The target is a MoaD/ThiS family protein from Maricaulis sp., with the sequence: MALQIRFFAALRDEMGRAEDVLDAALADKVTDIIAHFKSADEKGWVLAEPFVRIIVNGTVATPQTPVTDGDEIAFCPPFSGG

The starting design is a 74-residue minibinder: PPNWEEDAEQFYSFVKQKVIERGVTEETIDEVSDEFAKEWLRKVFGDDDPEFVKVIKKLVENMIKKILEKLKSQ

Folding the sequences together gives this model.
Amino acid sequence: MALQIRFFAALRDEMGRAEDVLDAALADKVTDIIAHFKSADEKGWVLAEPFVRIIVNGTVATPQTPVTDGDEIAFCPPFSGG
Amino acid sequence: PPNWEEDAEQFYSFVKQKVIERGVTEETIDEVSDEFAKEWLRKVFGDDDPEFVKVIKKLVENMIKKILEKLKSQ
Repeated sequence: MALQIRFFAALRDEMGRAEDVLDAALADKVTDIIAHFKSADEKGWVLAEPFVRIIVNGTVATPQTPVTDGDEIAFCPPFSGG
Repeated sequence: PPNWEEDAEQFYSFVKQKVIERGVTEETIDEVSDEFAKEWLRKVFGDDDPEFVKVIKKLVENMIKKILEKLKSQ
């Protein structure tokens, strides 16, 4: 069972891919997902930056938001665009 | 913007304004959310990624549903 990970705009460019999949057993919260990418990718630290916005299943989320099997987690730039 | 709460509030306000001006109903949510998502991404990010549109569309749909629920309770 899996979490569907999406990277948009500048984050897609930084991560070098638009999407990924993570074993749902590896994460209870968004912060666990971020920790995974920090260890797996040289650019993964960018997901922890304060400007990054998180959307879980179409709802605005935070690093503390719980995740469960089958969830879709999107990392994107600020909604206002700066 | 550095403030997460302000950014989200500003986005919600744009959605709320569109709901009021357009007269959105439960029957038109899908169409309006799609239009808004495409306009927002083009205007703000210059980005037409279909996957990004899908994510923003769903976010907007959920916001519109909450707005319509609040309007009914008044």

The site spans several target strands and their neighboring loops. The strands present hydrophobic F8, I55 and C76 alongside charged R6, R53 and E72, and a helix adds R12. One loop supplies N57 through V60, and another P77 through G81.

The binder starts with F11, W40, F45 and L59 gathered around target F79, while F52 and V55 of its third helix rest on the strands. Salt bridges link binder D7 to target R53, binder D47 and D49 to target R12, and binder E51 to target R6. All structures and binding effects here are model predictions, and experiments might show otherwise. Each candidate is made by mutating the current lead, the best binder so far, and is compared with it.

Swap in L59I and the binder ends up weaker in the prediction. The leucine, on helix 3, lies against target G58, T59, V60 and F79, whereas the isoleucine candidate cannot be placed on the target with confidence. Both side chains are hydrophobic, so the likely difficulty is shape: isoleucine branches closer to the backbone.

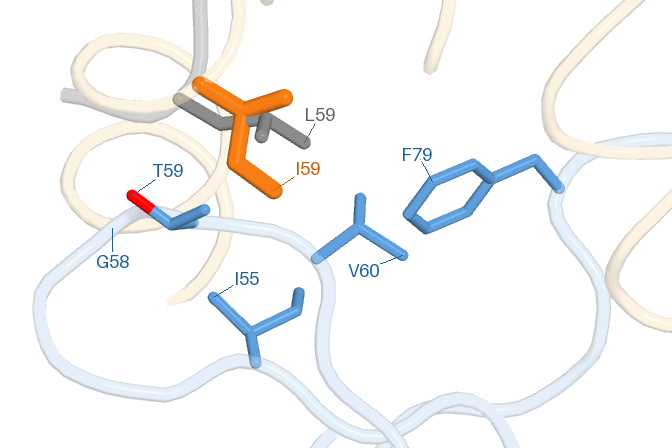
L59I near target G58, T59, V60 and F79, with the old side chain in gray, the new one in orange and target residues in blue. Each close-up shows one of several predicted models, with close polar atoms joined by dashes; a bond that most other predictions lack is treated as absent in the text.

Predicted binding under V44M+L59N+N62L is impaired. In the current lead, V44 on helix 2 only grazes the target, but L59 is well packed and N62 hydrogen-bonds to the backbone of target G58. The candidate has no reliable binding geometry. Making position 59 polar and position 62 nonpolar plausibly spoils both roles, though the effects cannot be separated.

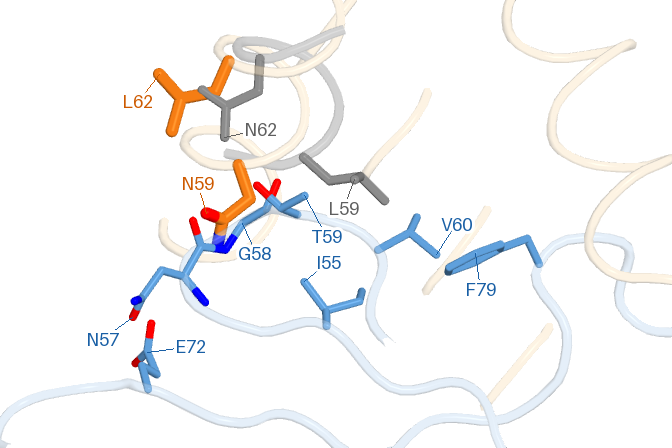
L59N and N62L, overlaid on the earlier pose, near target N57 through V60 and F79.

After I56Y, the computed affinity for the target is lower. Binder I56, on helix 3, makes only glancing contact with target I55, and with tyrosine the complex becomes uncertain. The larger ring may crowd the interface or the binder's own core.

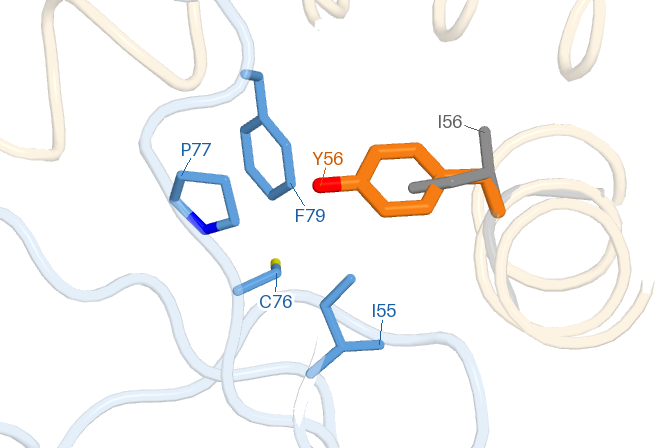
I56Y, overlaid on the earlier pose, with target I55, C76, P77 and F79.

For D7M+F11W+F52H, the predicted call is worse. Binder D7 pairs with target R53 and hydrogen-bonds to target F79 and S80, binder F11 touches target F79, and binder F52 covers target F8 and C76. No dependable pose emerges for the replacements. Losing the charge, enlarging one ring or making the other more polar could each be responsible.

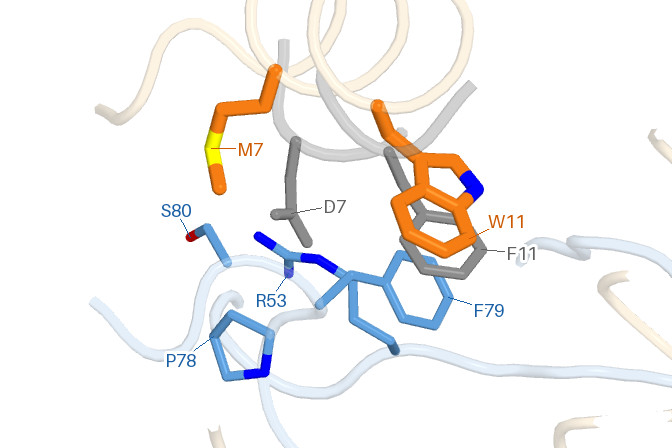
D7M and F11W, overlaid on the earlier pose, with target R53, P78, F79 and S80.

With A8V, the modelled affinity rises. Alanine on helix 1 scarcely reaches target F79, while valine meets both F79 and V60 of the target. Its extra methyl groups probably fill a hydrophobic gap. Although binder D47 loses its salt bridge to target R12, this candidate becomes the current lead.

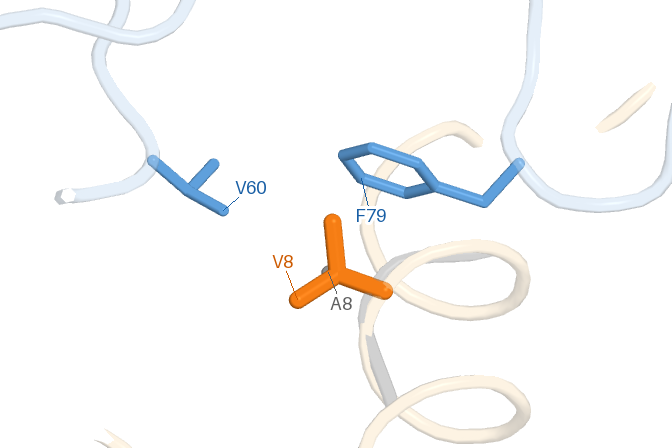
A8V beside target V60 and F79.

The predicted outcome for K54R, relative to the current lead, is a gain. The lysine on helix 3 has no lasting target contact, but arginine forms a salt bridge with target E72. That pairing apparently outweighs the like charges now close together, binder R54 near target R6 and binder E51 near target E72. The mutation is carried forward.

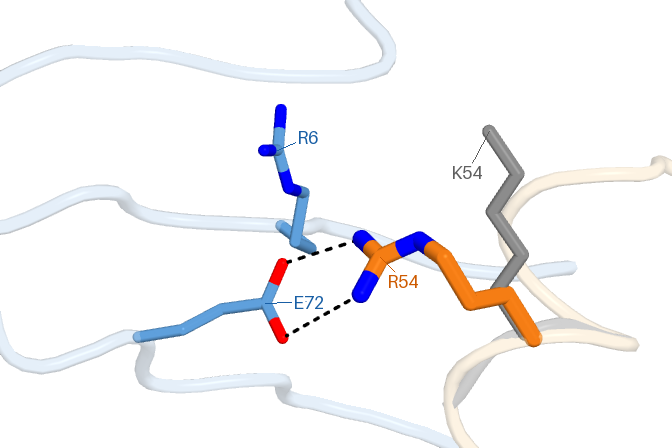
K54R with target R6 and E72.

Swap in E51D and the candidate is expected to bind much like the current lead. Either acid on helix 3 rests against target F8. The shorter aspartate is no longer close to target E72 but sits near target E19, perhaps exchanging one repulsion for another. E51 stays.

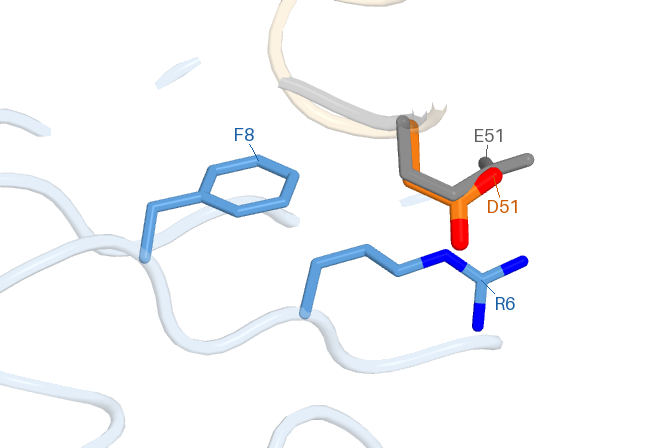
E51D with target R6 and F8.

Modelled binding under F11L is impaired. Leucine on helix 1 still touches target F79, and binder W4 gains contacts. However, binder V8 loses its packing against target F79, and binder W40 and D7 lose hydrogen bonds to the target backbone at F79 and S80, respectively. The phenylalanine ring may help hold its neighbors against this loop.

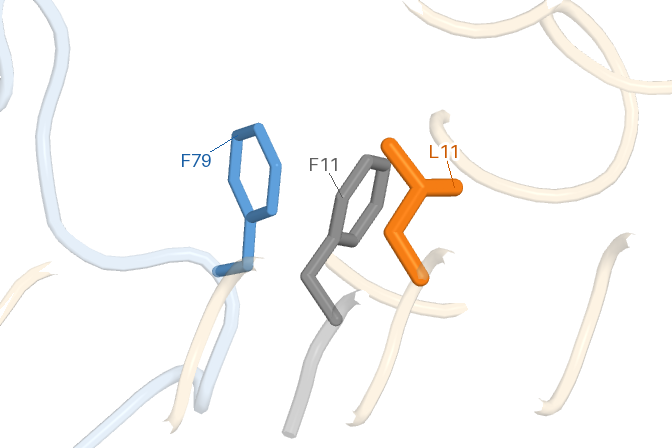
F11L beside target F79.

After N62Q, the predicted affinity is lower. Asparagine on helix 3 hydrogen-bonds to the backbone of target G58, whereas glutamine merely brushes target G58 and T59. The amide group is the same, so an extra methylene seems enough to carry it out of position.

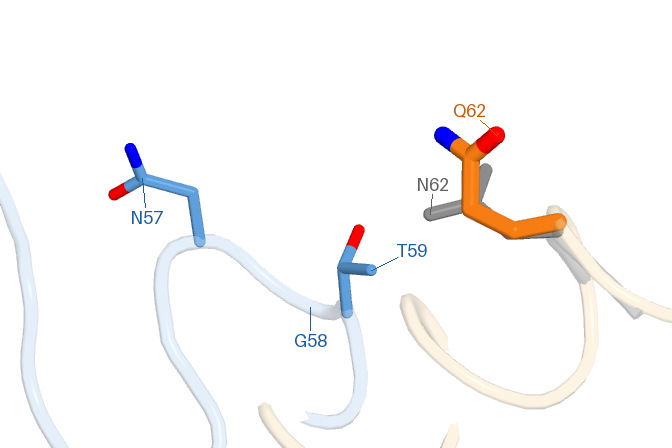
N62Q beside target N57, G58 and T59.

For K38R+W40F+K58T, the computed call is better. Binder position 38, on helix 2, has no steady contact with either side chain. F40, on the same helix, keeps the packing against target F79 but gives up tryptophan's hydrogen bond to its backbone. T58 on helix 3 lies against target G58 as lysine does. These contacts do not explain the gain, and all three mutations pass into the current lead together.

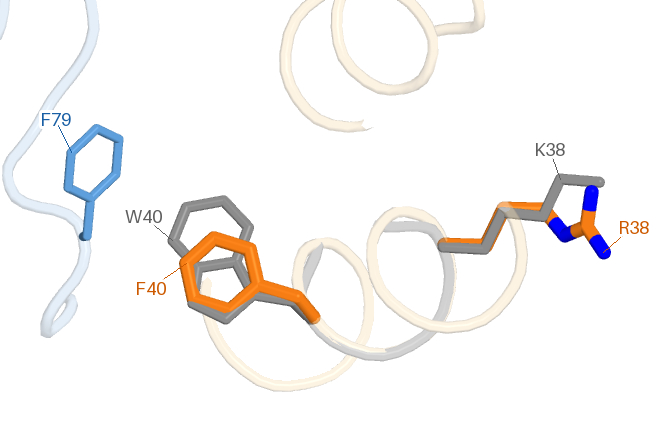
W40F and K38R, shown with target F79.

With E35R, the expected affinity stays about where it was. Neither side chain at this helix 2 position engages the target steadily, which probably explains why even a charge reversal matters so little. The mutation is not kept.

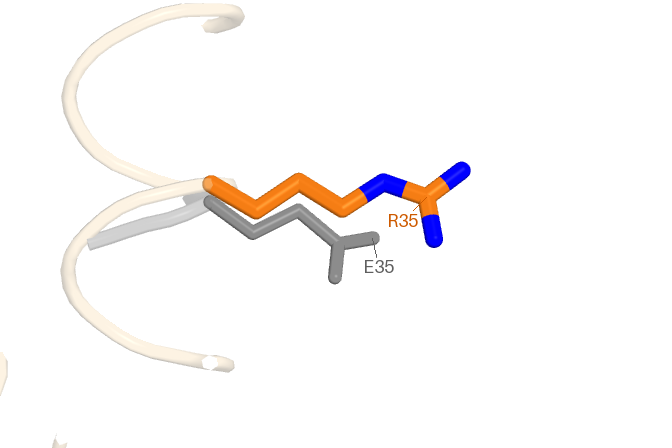
E35R, with no target residue close enough to be drawn.

The modelled outcome for F11M+D47E+F52Y is a large loss. Each new residue keeps its predecessor's target partners: F79 for M11, F8 and C76 for Y52, and R12 for E47 (D47 has regained that salt bridge in the current lead). Elsewhere, binder W4 rearranges its contacts, binder V8 leaves target V60, and binder D7 loses its bond to the backbone of target S80. Helix 1 may be seated less well, but no single mutation can be blamed.

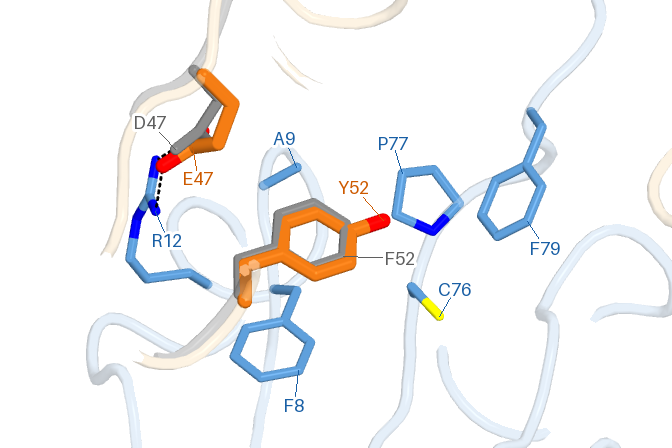
F52Y and D47E with target F8, R12, C76 and P77.

Swap in F11Y+V44H+T58Y and the binder ends up far weaker in the prediction. The original residues lie near target loops, F11 against F79, T58 against G58, and V44 skimming F79 through G81. The candidate yields no trustworthy pose. Every replacement is larger, so crowding is one possible cause.

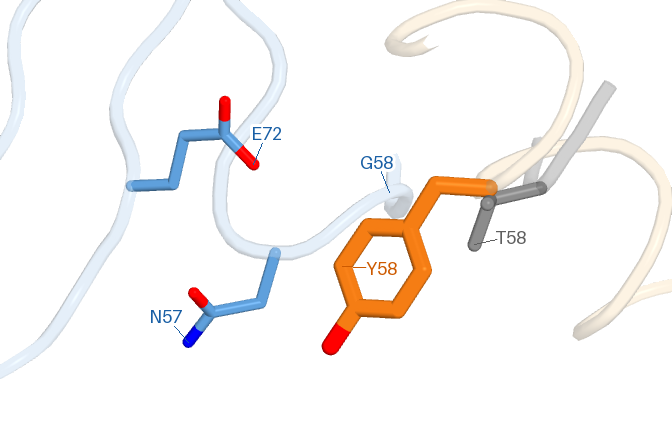
T58Y with target N57, G58 and E72.

Computed binding under N62Y is severely impaired. The hydrogen bond to the backbone of target G58 disappears, and tyrosine finds no stable contact in its place. Together with the glutamine result, this suggests that binder position 62 needs a polar group at just the reach of asparagine.

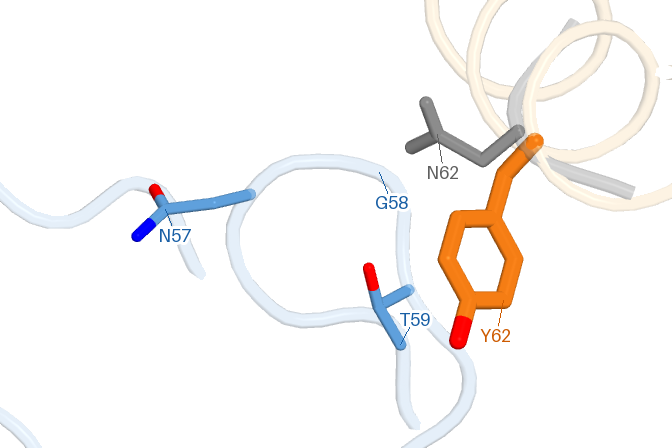
N62Y beside target N57, G58 and T59.

After E51D, now in the lead that carries K38R+W40F+K58T, the predicted affinity is about the same. Contact with target F8 again persists, and the nearby target acid again switches from E72 to E19. Side-chain length appears to matter little between these two acids, and E51 is retained.

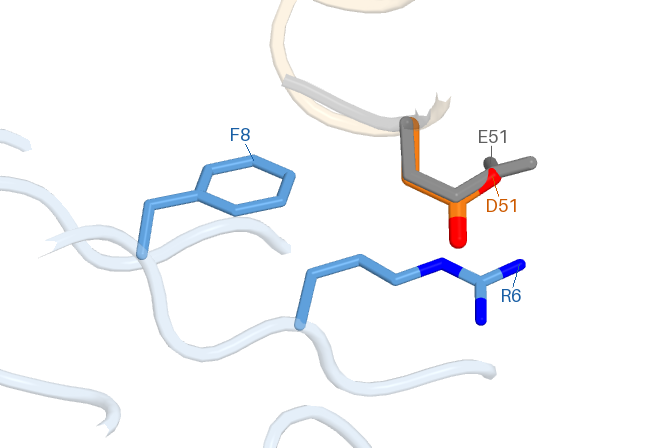
E51D in this later background, with target R6 and F8.

For F11L in the same background, the modelled call is worse. Leucine keeps contact with target F79, and binder N3 and W4 pick up interactions, but binder W4 leaves target T62, V8 leaves target V60, and L59 leaves target G58. As before, the smaller side chain seems to unsettle the surrounding interface while preserving its own contact.

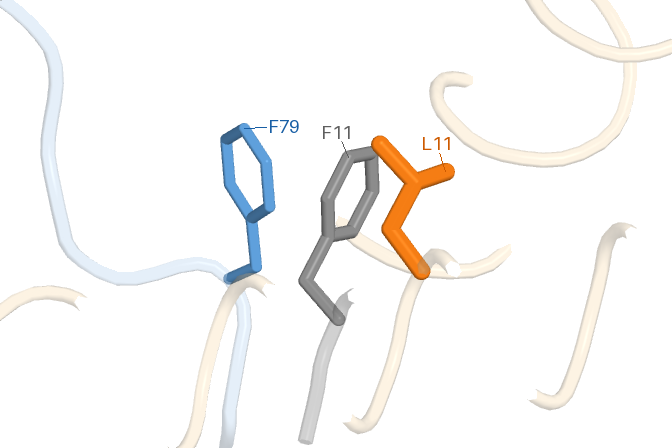
F11L in this later background, with target F79.

With E5P+V44N+F45I, the predicted affinity rises. In the binder's opening loop, P5 meets target R53 where glutamate has no steady contact. On helix 2, N44 remains as peripheral as valine, and I45 keeps target P77 while letting go of G81. Binder F52 now reaches target P77 and binder D7 settles against target S80, while binder W4 and D7 stop packing against target R53, though the salt bridge survives. A better fit along the target's terminal loop may contribute, but the credit belongs to the set, which becomes the current lead.

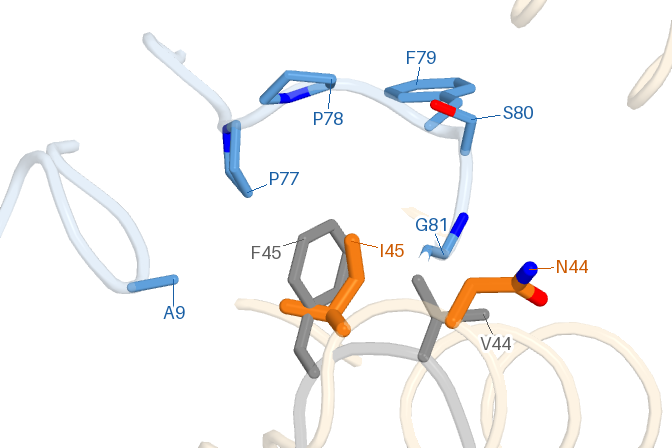
F45I and V44N with target A9 and P77 through G81.

The computed outcome for T58R is a wash. Threonine touches only target G58, while arginine also lies along target N57 and hydrogen-bonds to its backbone. The added contacts bring no clear benefit, possibly because ordering a long, flexible side chain has a cost of its own. T58 stays.

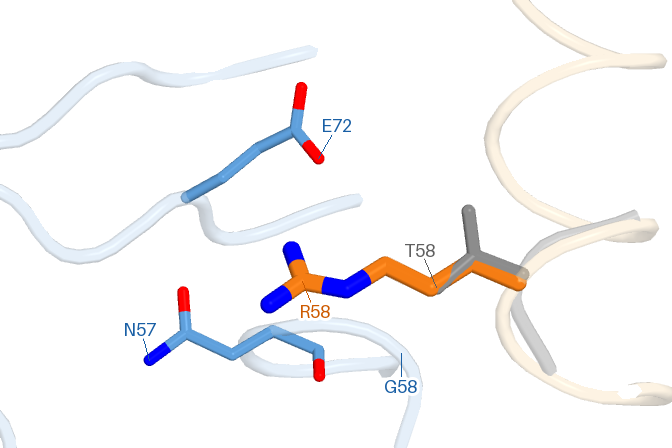
T58R with target N57, G58 and E72.

Swap in D7K+D49F+L59F and the result is predicted to be a far weaker binder. In the current lead, D7 pairs with target R53, D49 pairs with target R12, and L59 fits against target G58 through V60 and F79. The candidate cannot be positioned reliably. Neither lysine nor phenylalanine can form a salt bridge with arginine, and a ring at 59 may be too bulky, but their separate costs are unknown.

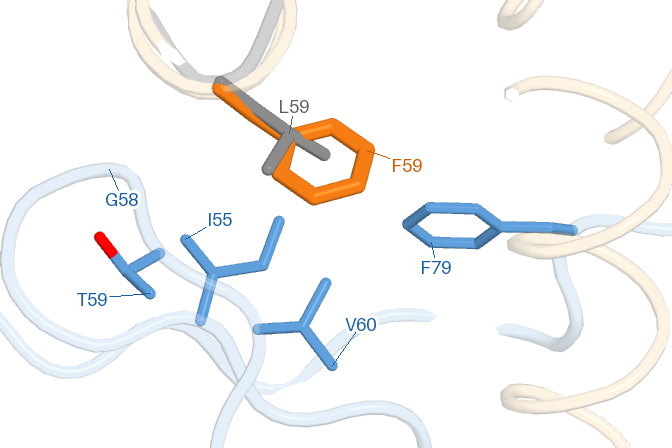
L59F, overlaid on the earlier pose, with target I55, G58, T59, V60 and F79.

The best design overall carries E5P+A8V+K38R+W40F+V44N+F45I+K54R+K58T. It is predicted to bind far better than the starting design, and its interface is modelled with confidence.

Its sequence is: PPNWPEDVEQFYSFVKQKVIERGVTEETIDEVSDEFAREFLRKNIGDDDPEFVRVIKTLVENMIKKILEKLKSQ

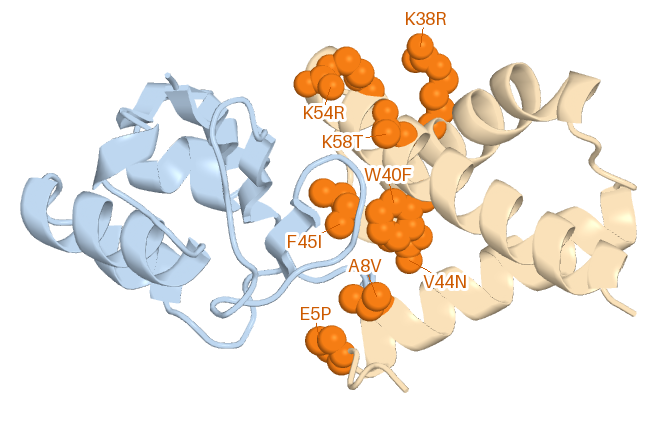
The whole final complex, with the target in pale blue, the binder in pale orange and side chains that differ from the start as orange spheres.

Against this target, the predictions favor a closely fitted hydrophobic cluster around target F79 and V60. On the binder, that means valine in preference to alanine at 8, phenylalanine at 11 and leucine at 59, joined by an aromatic ring at 40. Binder I45, F52 and V55 extend this surface over target P77, C76, F8 and I55. Shape appears to count as much as hydrophobicity, since even F11L and L59I lower predicted binding.

Among polar contacts, the predictions favor asparagine at binder position 62 for the backbone of target G58, and arginine at 54 for target E72. The best design also keeps acids at 7, 47 and 49 facing target R53 and R12, although no single mutation tests them. There is more freedom at binder position 35 (glutamate or arginine), 51 (either acid) and 58 (threonine or arginine).

The predictions argue against longer or aromatic side chains at binder position 62, tyrosine at 56, and replacing F11 or L59. Changes at binder D7 and F52 also deserve caution, with the reservation that their poor results come only from candidates carrying several mutations.